Q: How does a small helical binder hold a mostly hydrophobic surface that also has polar and charged groups to accommodate? The target is a bacterial transposase, or possibly one domain of it, and the binder has 68 residues.

Target: MLDISVIHGDGTTTSAKKGGDNLGYSGHKHLKGDKVVAFCDRNCNVIAPFIAAPGNRNESPLLPEALPQVTRIAKQVGLDLSQTIVSLDRVYDSRANRKAIFNRGMVPNIPANPRGRKTPKRGRKPSFDSAILQERFRTIERVFAWEDKFKRLLLRFERISGLHYALKILAYTMINLRHFCQS

Starting binder: SRMLKLAFLLLKDVVEDDPEAMRFVIRVNSKFIKEEKEKFKHSKDKSIKRFIRSNEIILRKLRELEAQ

The two are predicted to dock like this:
Amino acid sequence: MLDISVIHGDGTTTSAKKGGDNLGYSGHKHLKGDKVVAFCDRNCNVIAPFIAAPGNRNESPLLPEALPQVTRIAKQVGLDLSQTIVSLDRVYDSRANRKAIFNRGMVPNIPANPRGRKTPKRGRKPSFDSAILQERFRTIERVFAWEDKFKRLLLRFERISGLHYALKILAYTMINLRHFCQS
Amino acid sequence: SRMLKLAFLLLKDVVEDDPEAMRFVIRVNSKFIKEEKEKFKHSKDKSIKRFIRSNEIILRKLRELEAQ
Repeated sequence: MLDISVIHGDGTTTSAKKGGDNLGYSGHKHLKGDKVVAFCDRNCNVIAPFIAAPGNRNESPLLPEALPQVTRIAKQVGLDLSQTIVSLDRVYDSRANRKAIFNRGMVPNIPANPRGRKTPKRGRKPSFDSAILQERFRTIERVFAWEDKFKRLLLRFERISGLHYALKILAYTMINLRHFCQS
Repeated sequence: SRMLKLAFLLLKDVVEDDPEAMRFVIRVNSKFIKEEKEKFKHSKDKSIKRFIRSNEIILRKLRELEAQ
């Protein structure tokens, strides 16, 4: 069952294995993928994985690219994300990311990143619930662990050749279907 | 169901404009389903049977999309 009262986002870092696959590709759908930002709901259902960034790219600037895909997919399946809490770790704490979330009718739940600040920031503090952040260990991080196991299973059936992103998405769909079919 | 729609849409985003990715996903999913059906052909576990059937539905939709 989907529970989108919170969606947990995180980047998954998967280094290209040595020598093997050329993860780079001229089309955006075969992008070299050290980093993929993905979201799951409170029940570990993957909502919106999106296109991998080049390996040295910071995860935080990828969020504005990811959120339109989240809202598009939600609309297509009839999910209302109004007031959905977007849970992200501290690396995503930026004015741009918070604004991108607010502009889409959602609510950020991101811990503040003090970045060397010795005194508390002046003004009204952003809303933050640490219990929601701690859900990450049993949600999005479990999804990434399950992704790894499914990928190993699936690689027994075909050699991957620059299709790393497609394999990730297939693994995510199998995780979701496993949850759907157990209830 | 919304869950089957979501599973298909996640795959569609990757494969609909990429024939190489489409063929890869169809082949891998087809081989996975074939192995799971053989592995569990005598099983009475309804969850596993539904899982296999759900994957077959997704595979059929992918093949329909490829044919367009």

A: It has to fit nonpolar side chains against that surface without leaving buried polar groups unpartnered. This binder uses three helices to cover a largely helical site. All structures and binding outcomes here are computed, not measured. Each mutant is compared with the parent sequence, meaning the best binder up to that point.

Q: What does D18P+R50N do to the binder?

A: It ranks far worse, and the prediction cannot place it reliably on the target. In the parent sequence, loop residue D18 only grazes target K29 and H30, while R50 in helix 3 hydrogen-bonds to the backbone of target F180, C181 and S183. Asparagine may be too short for those bonds, or proline may distort the loop.

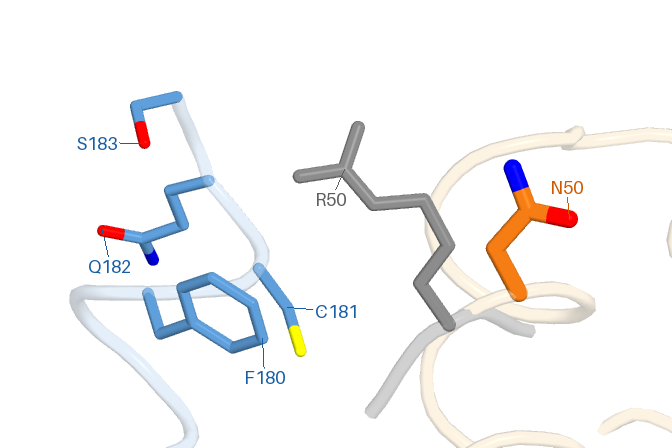
R50N, overlaid on the parent's pose near target F180, C181, Q182 and S183, with the old side chain gray, the new one orange and target residues blue. Only one of the repeated predictions is pictured each time, with dashes for its possible hydrogen bonds; the text counts only contacts that most of the models share.

Q: How does A21R+R27W in helix 2 fare?

A: This mutant comes out behind. R21 makes fuller contact with target L163 and A166, but W27 gives up the arginine's salt bridge to target E158 and rests on target F157. Binder K31 also loses its hydrogen bond to the target F157 backbone. The new packing may not repay those polar losses.

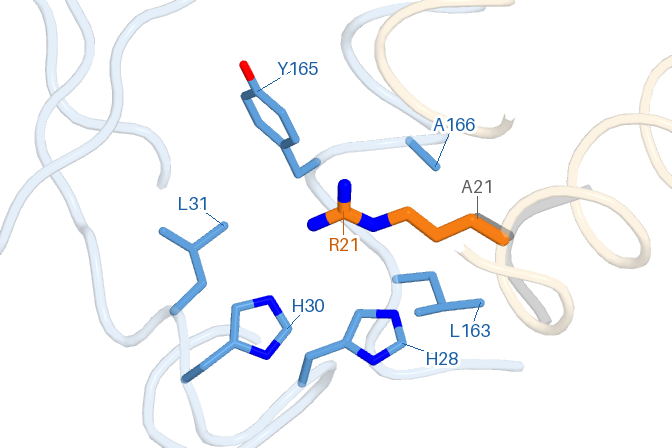
A21R beside target L163, Y165 and A166.

Q: And D13Q+D18L?

A: The ranking hardly moves, so neither mutation is kept. D13 in helix 1 forms a salt bridge with target R72, whereas Q13 only brushes that residue and its neighbors. L18 finds no lasting contact. The salt bridge appears dispensable, at least in this pairing.

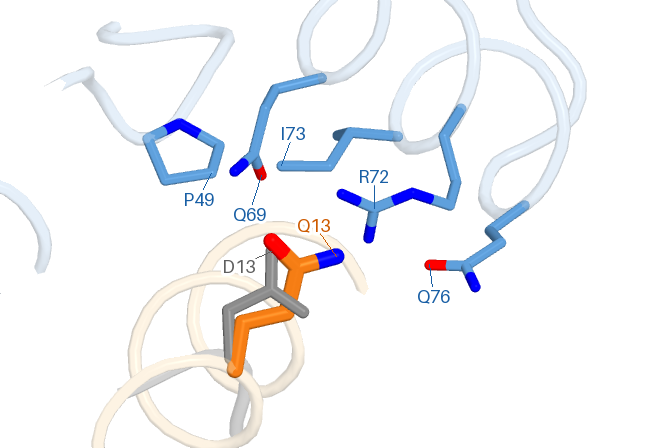
D13Q near target P49, Q69, R72 and I73.

Q: What about K31R+E35W?

A: It ranks about level, and the parent sequence stays. R31 does what the lysine does, bonding to the backbone of target F157 and pairing with target E158. W35 trades a salt bridge to target R156 for contact with target L153, while still touching target F157. That may be a roughly even exchange.

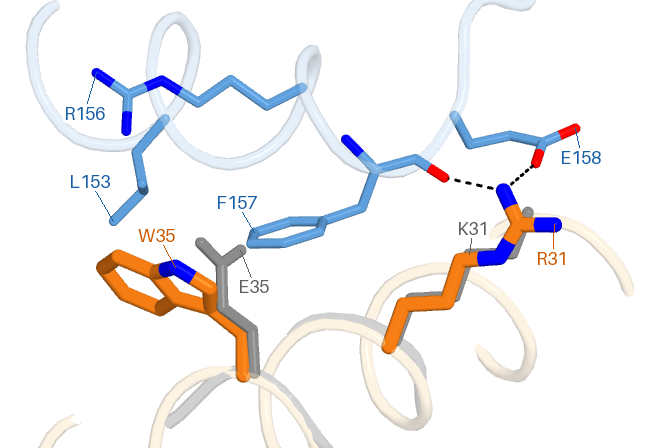
K31R+E35W with target L153, R156, F157 and E158.

Q: What happens with L6V+L9M in helix 1?

A: The mutant is predicted to bind more weakly. The shorter V6 leaves target I47 for target V77, which M9 also reaches while staying on target Q76. Nearby, binder A7 loses target T173, and binder M3 changes some partners. Both mutations are hydrophobic, so shape may matter to how this helix sits.

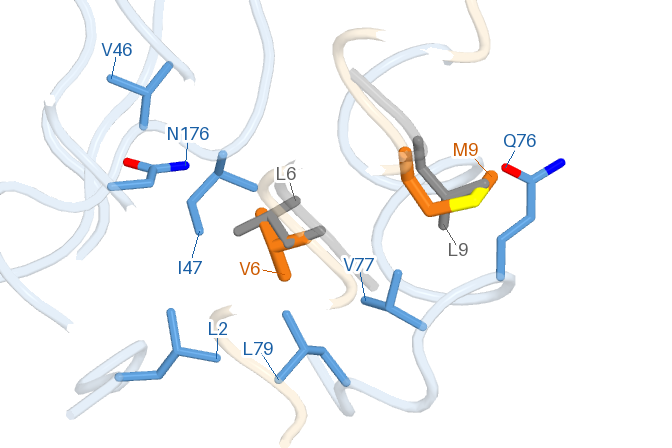
L6V+L9M with target I47, Q76 and V77.

Q: How does D13N do?

A: It ranks better and becomes the parent sequence. The salt bridge to target R72 disappears, and N13 merely skims target I73, so added contact does not explain the gain. Asparagine is about the size of aspartate but neutral, and may be easier to accommodate beside hydrophobic residues. Neutral glutamine brings no gain in D13Q+D18L, so length or the accompanying mutation may also matter.

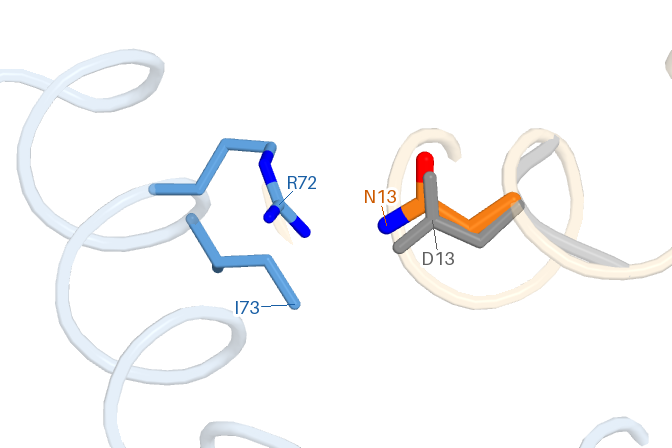
D13N beside target R72 and I73.

Q: With N13 in place, what does V28L do?

A: It comes out behind. V28 in helix 2 sits against target L154, E158 and L170, and the longer leucine exchanges the first of these for target F157. Contacts shift on the other helices too, with binder V14 losing target A166 and binder N55 losing target M174. The extra bulk may nudge the whole binder.

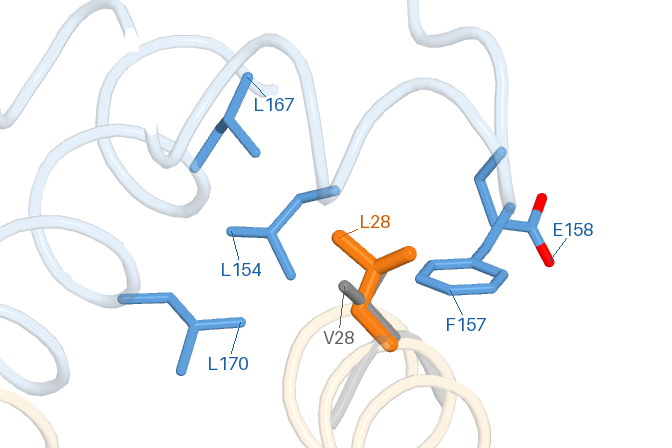
V28L among target L154, F157, E158 and L170.

Q: What is the result for A7E+E20H?

A: The pair ranks worse. Binder A7 touches target L177, and E7 adds contact with target T173 and a hydrogen bond to target N176. Meanwhile H20 loses most of the glutamate's contact with target L163. Partly burying a charge at position 7 could outweigh the new bond, though either mutation may be responsible.

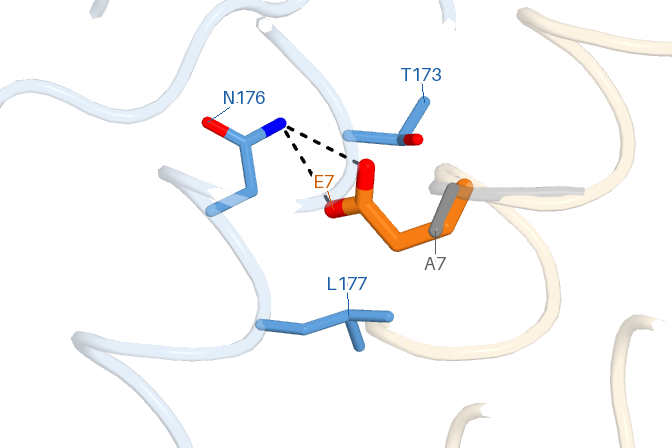
A7E with target T173, N176 and L177.

Q: And A7N+V28L?

A: This mutant comes out ahead, and both mutations join N13 in the parent sequence. N7 lies against target T173 and L177 and hydrogen-bonds to target N176, without bringing a charge. L28 keeps only target L170, while binder L10 gains target A48 and I169, and binder N13 gains target P49. Since V28L alone ranks worse, A7N appears to drive the gain, although whether it needs L28 is unknown.

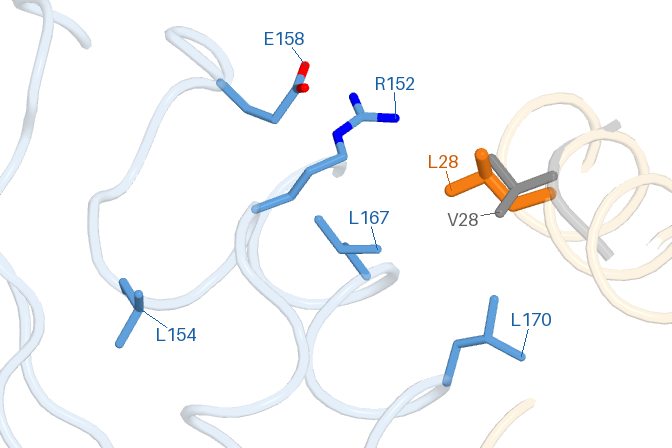
V28L in the double mutant, near target L154, E158 and L170.

Q: What does S54M in helix 3 do?

A: Predicted binding is about unchanged, so the serine stays. Methionine settles onto target L177, F180 and C181, which serine scarcely reaches, while binder M3 loses target N45. Covering more hydrophobic surface does not automatically improve a design.

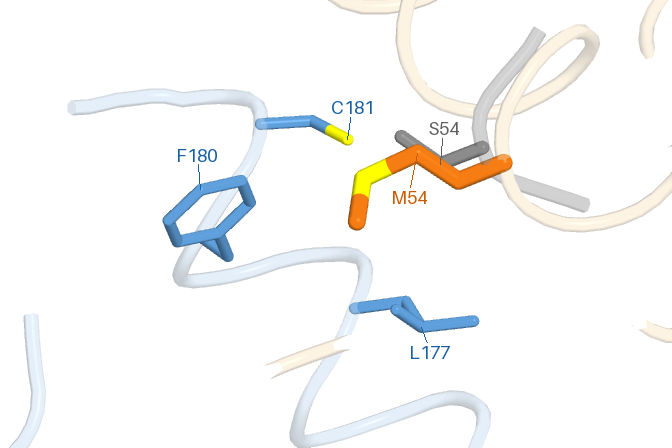
S54M beside target L177, F180 and C181.

Q: How about F51Y?

A: It ties, roughly, and is not carried forward. The ring still meets target L177, R178 and C181, though contact with target M174 goes, as does the salt bridge from binder E36 to target R178. The position seems to tolerate an added hydroxyl without profiting from it.

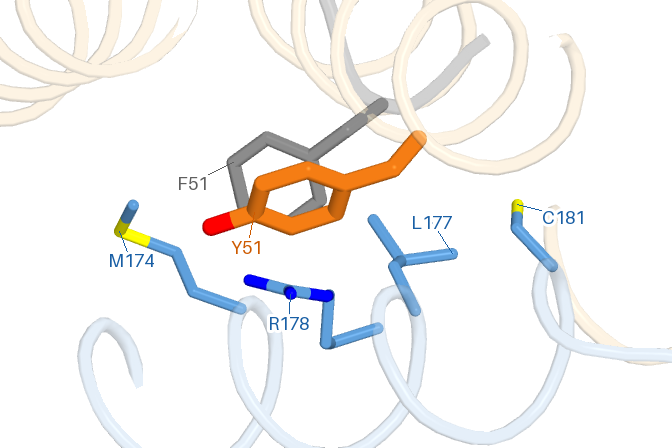
F51Y with target M174, L177, R178 and C181.

Q: What happens with N13E?

A: It is predicted to bind far more weakly. In the current parent sequence, N13 touches target P49 and hydrogen-bonds to target R72. Glutamate keeps the first contact and turns the second into a salt bridge, while binder E36 and F51 lose target R178 and M174, respectively. Both acidic residues trail asparagine here, suggesting that negative charge suits this spot poorly despite the neighboring arginine.

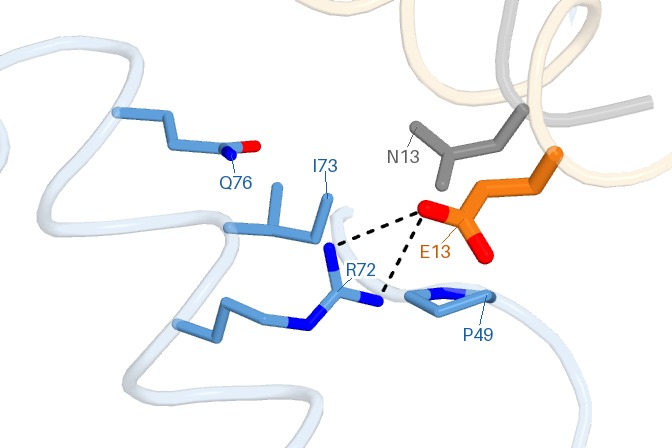
N13E near target P49, R72, I73 and Q76.

Q: Where does V25F+E36D land?

A: Far behind in the prediction. F25 stays on target A166 and adds target L170, but the shorter D36 no longer reaches target R178. Binder L10 and L11 both lose target I169, and binder N13 loses its hydrogen bond. The ring may displace helix 1, though its effect cannot be separated from the missing salt bridge.

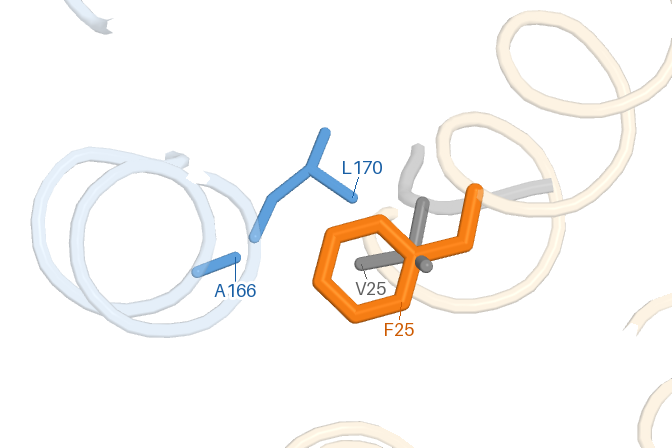
V25F beside target A166 and L170.

Q: And M3Q+V15F?

A: That combination ranks far worse. The polar Q3 keeps target L2 and F180 but loses target N45. Binder V15 has no persistent target contact, whereas F15 reaches target A166 and I169. Binder V14 then loses target A166, and binder R2 loses its bond to the target V77 backbone. Polarity at position 3 and crowding at 15 are both plausible causes.

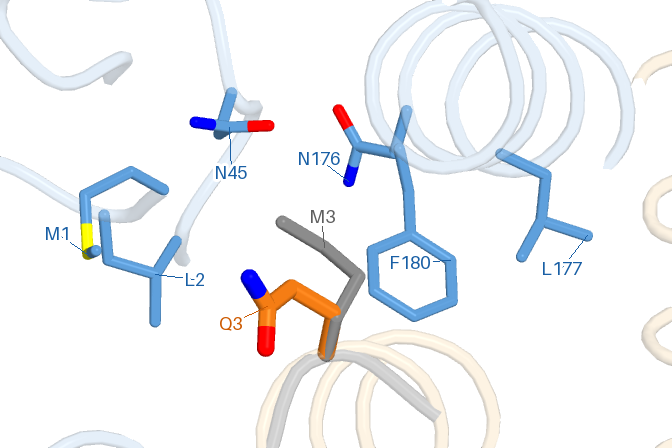
M3Q among target L2, N45, N176 and F180.

Q: What does L10F do?

A: Weaker binding is predicted. Binder L10 nestles among target V46, A48, P49, I169 and T173. Phenylalanine gains target I47 but loses target I169, and binder N13 comes away from target P49 and R72. Leucine's smaller, branched shape seems to fit better.

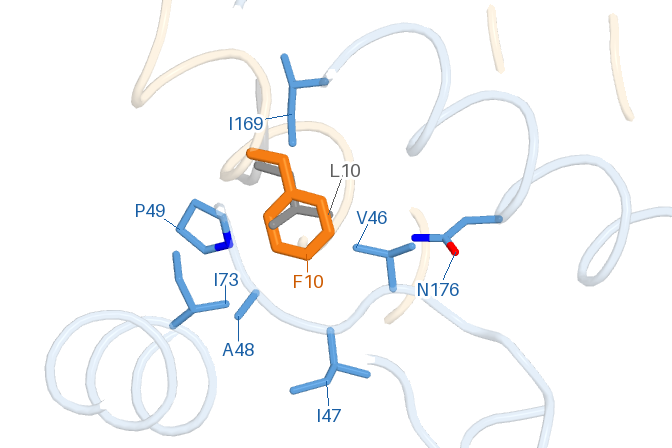
L10F with target V46, I47, A48, P49 and I169.

Q: How does S1V fare?

A: It ranks far worse. Either side chain, at the binder's N-terminus, makes only glancing contact with target F180. Elsewhere binder M3 and F24 actually gain contacts, so the interface offers no clear explanation for the drop.

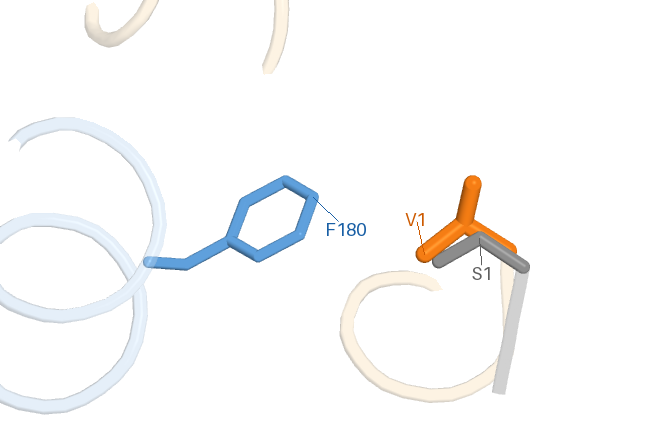
S1V near target F180.

Q: What about F51G?

A: It comes out behind. F51 spans target M174, L177, R178 and C181, and glycine holds none of them. The salt bridge from binder E36 also goes. Tyrosine loses that bridge too without ranking worse, so the missing ring, or glycine's tendency to loosen a helix, is the likelier cause.

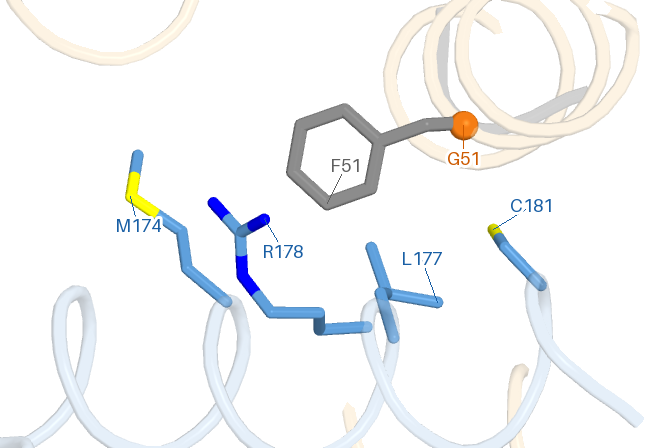
F51G with target M174, L177, R178 and C181.

Q: Which design is best overall?

A: The one carrying A7N+D13N+V28L. It ranks far better than the starting binder, and its interface is predicted with confidence.

Final binder: SRMLKLNFLLLKNVVEDDPEAMRFVIRLNSKFIKEEKEKFKHSKDKSIKRFIRSNEIILRKLRELEAQ

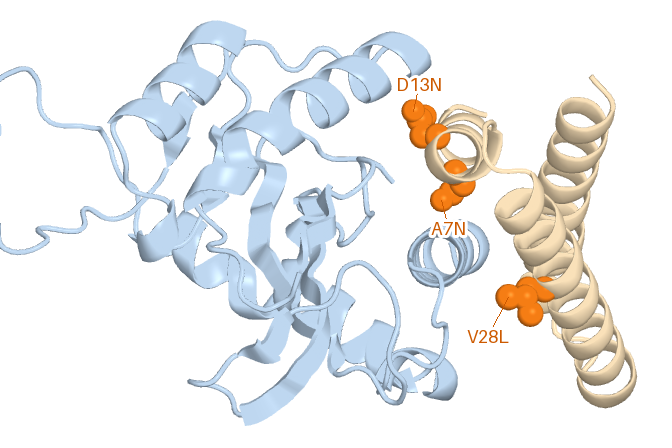
The whole final complex, with the target pale blue, the binder pale orange and the side chains of A7N+D13N+V28L as orange spheres.

Q: So what does this target want from a binder?

A: The predictions favor a closely fitted hydrophobic face with small, neutral amides at two positions: binder N7 facing target N176, and binder N13 by target P49 and R72. In helix 1, they favor M3 against target L2 and F180, L6 on target I47, and L10 and L11 on target I169 and T173. Helix 2 lays nonpolar F24, V25, L28 and F32 along the target helix from L163 to M174, while E36 pairs with target R178. Helix 3 does best with an aromatic ring at 51, next to an arginine at 50 that reaches the target C181 backbone.

The predictions disfavor an acid at binder position 13, phenylalanine at 10, glycine at 51, valine at 1, and leucine at 28 without N7. Less certainly, because the evidence comes from paired mutations, they argue against a charge at 7, a polar residue at 3, large rings at 15 or 25, and shorter side chains at 6, 36 or 50.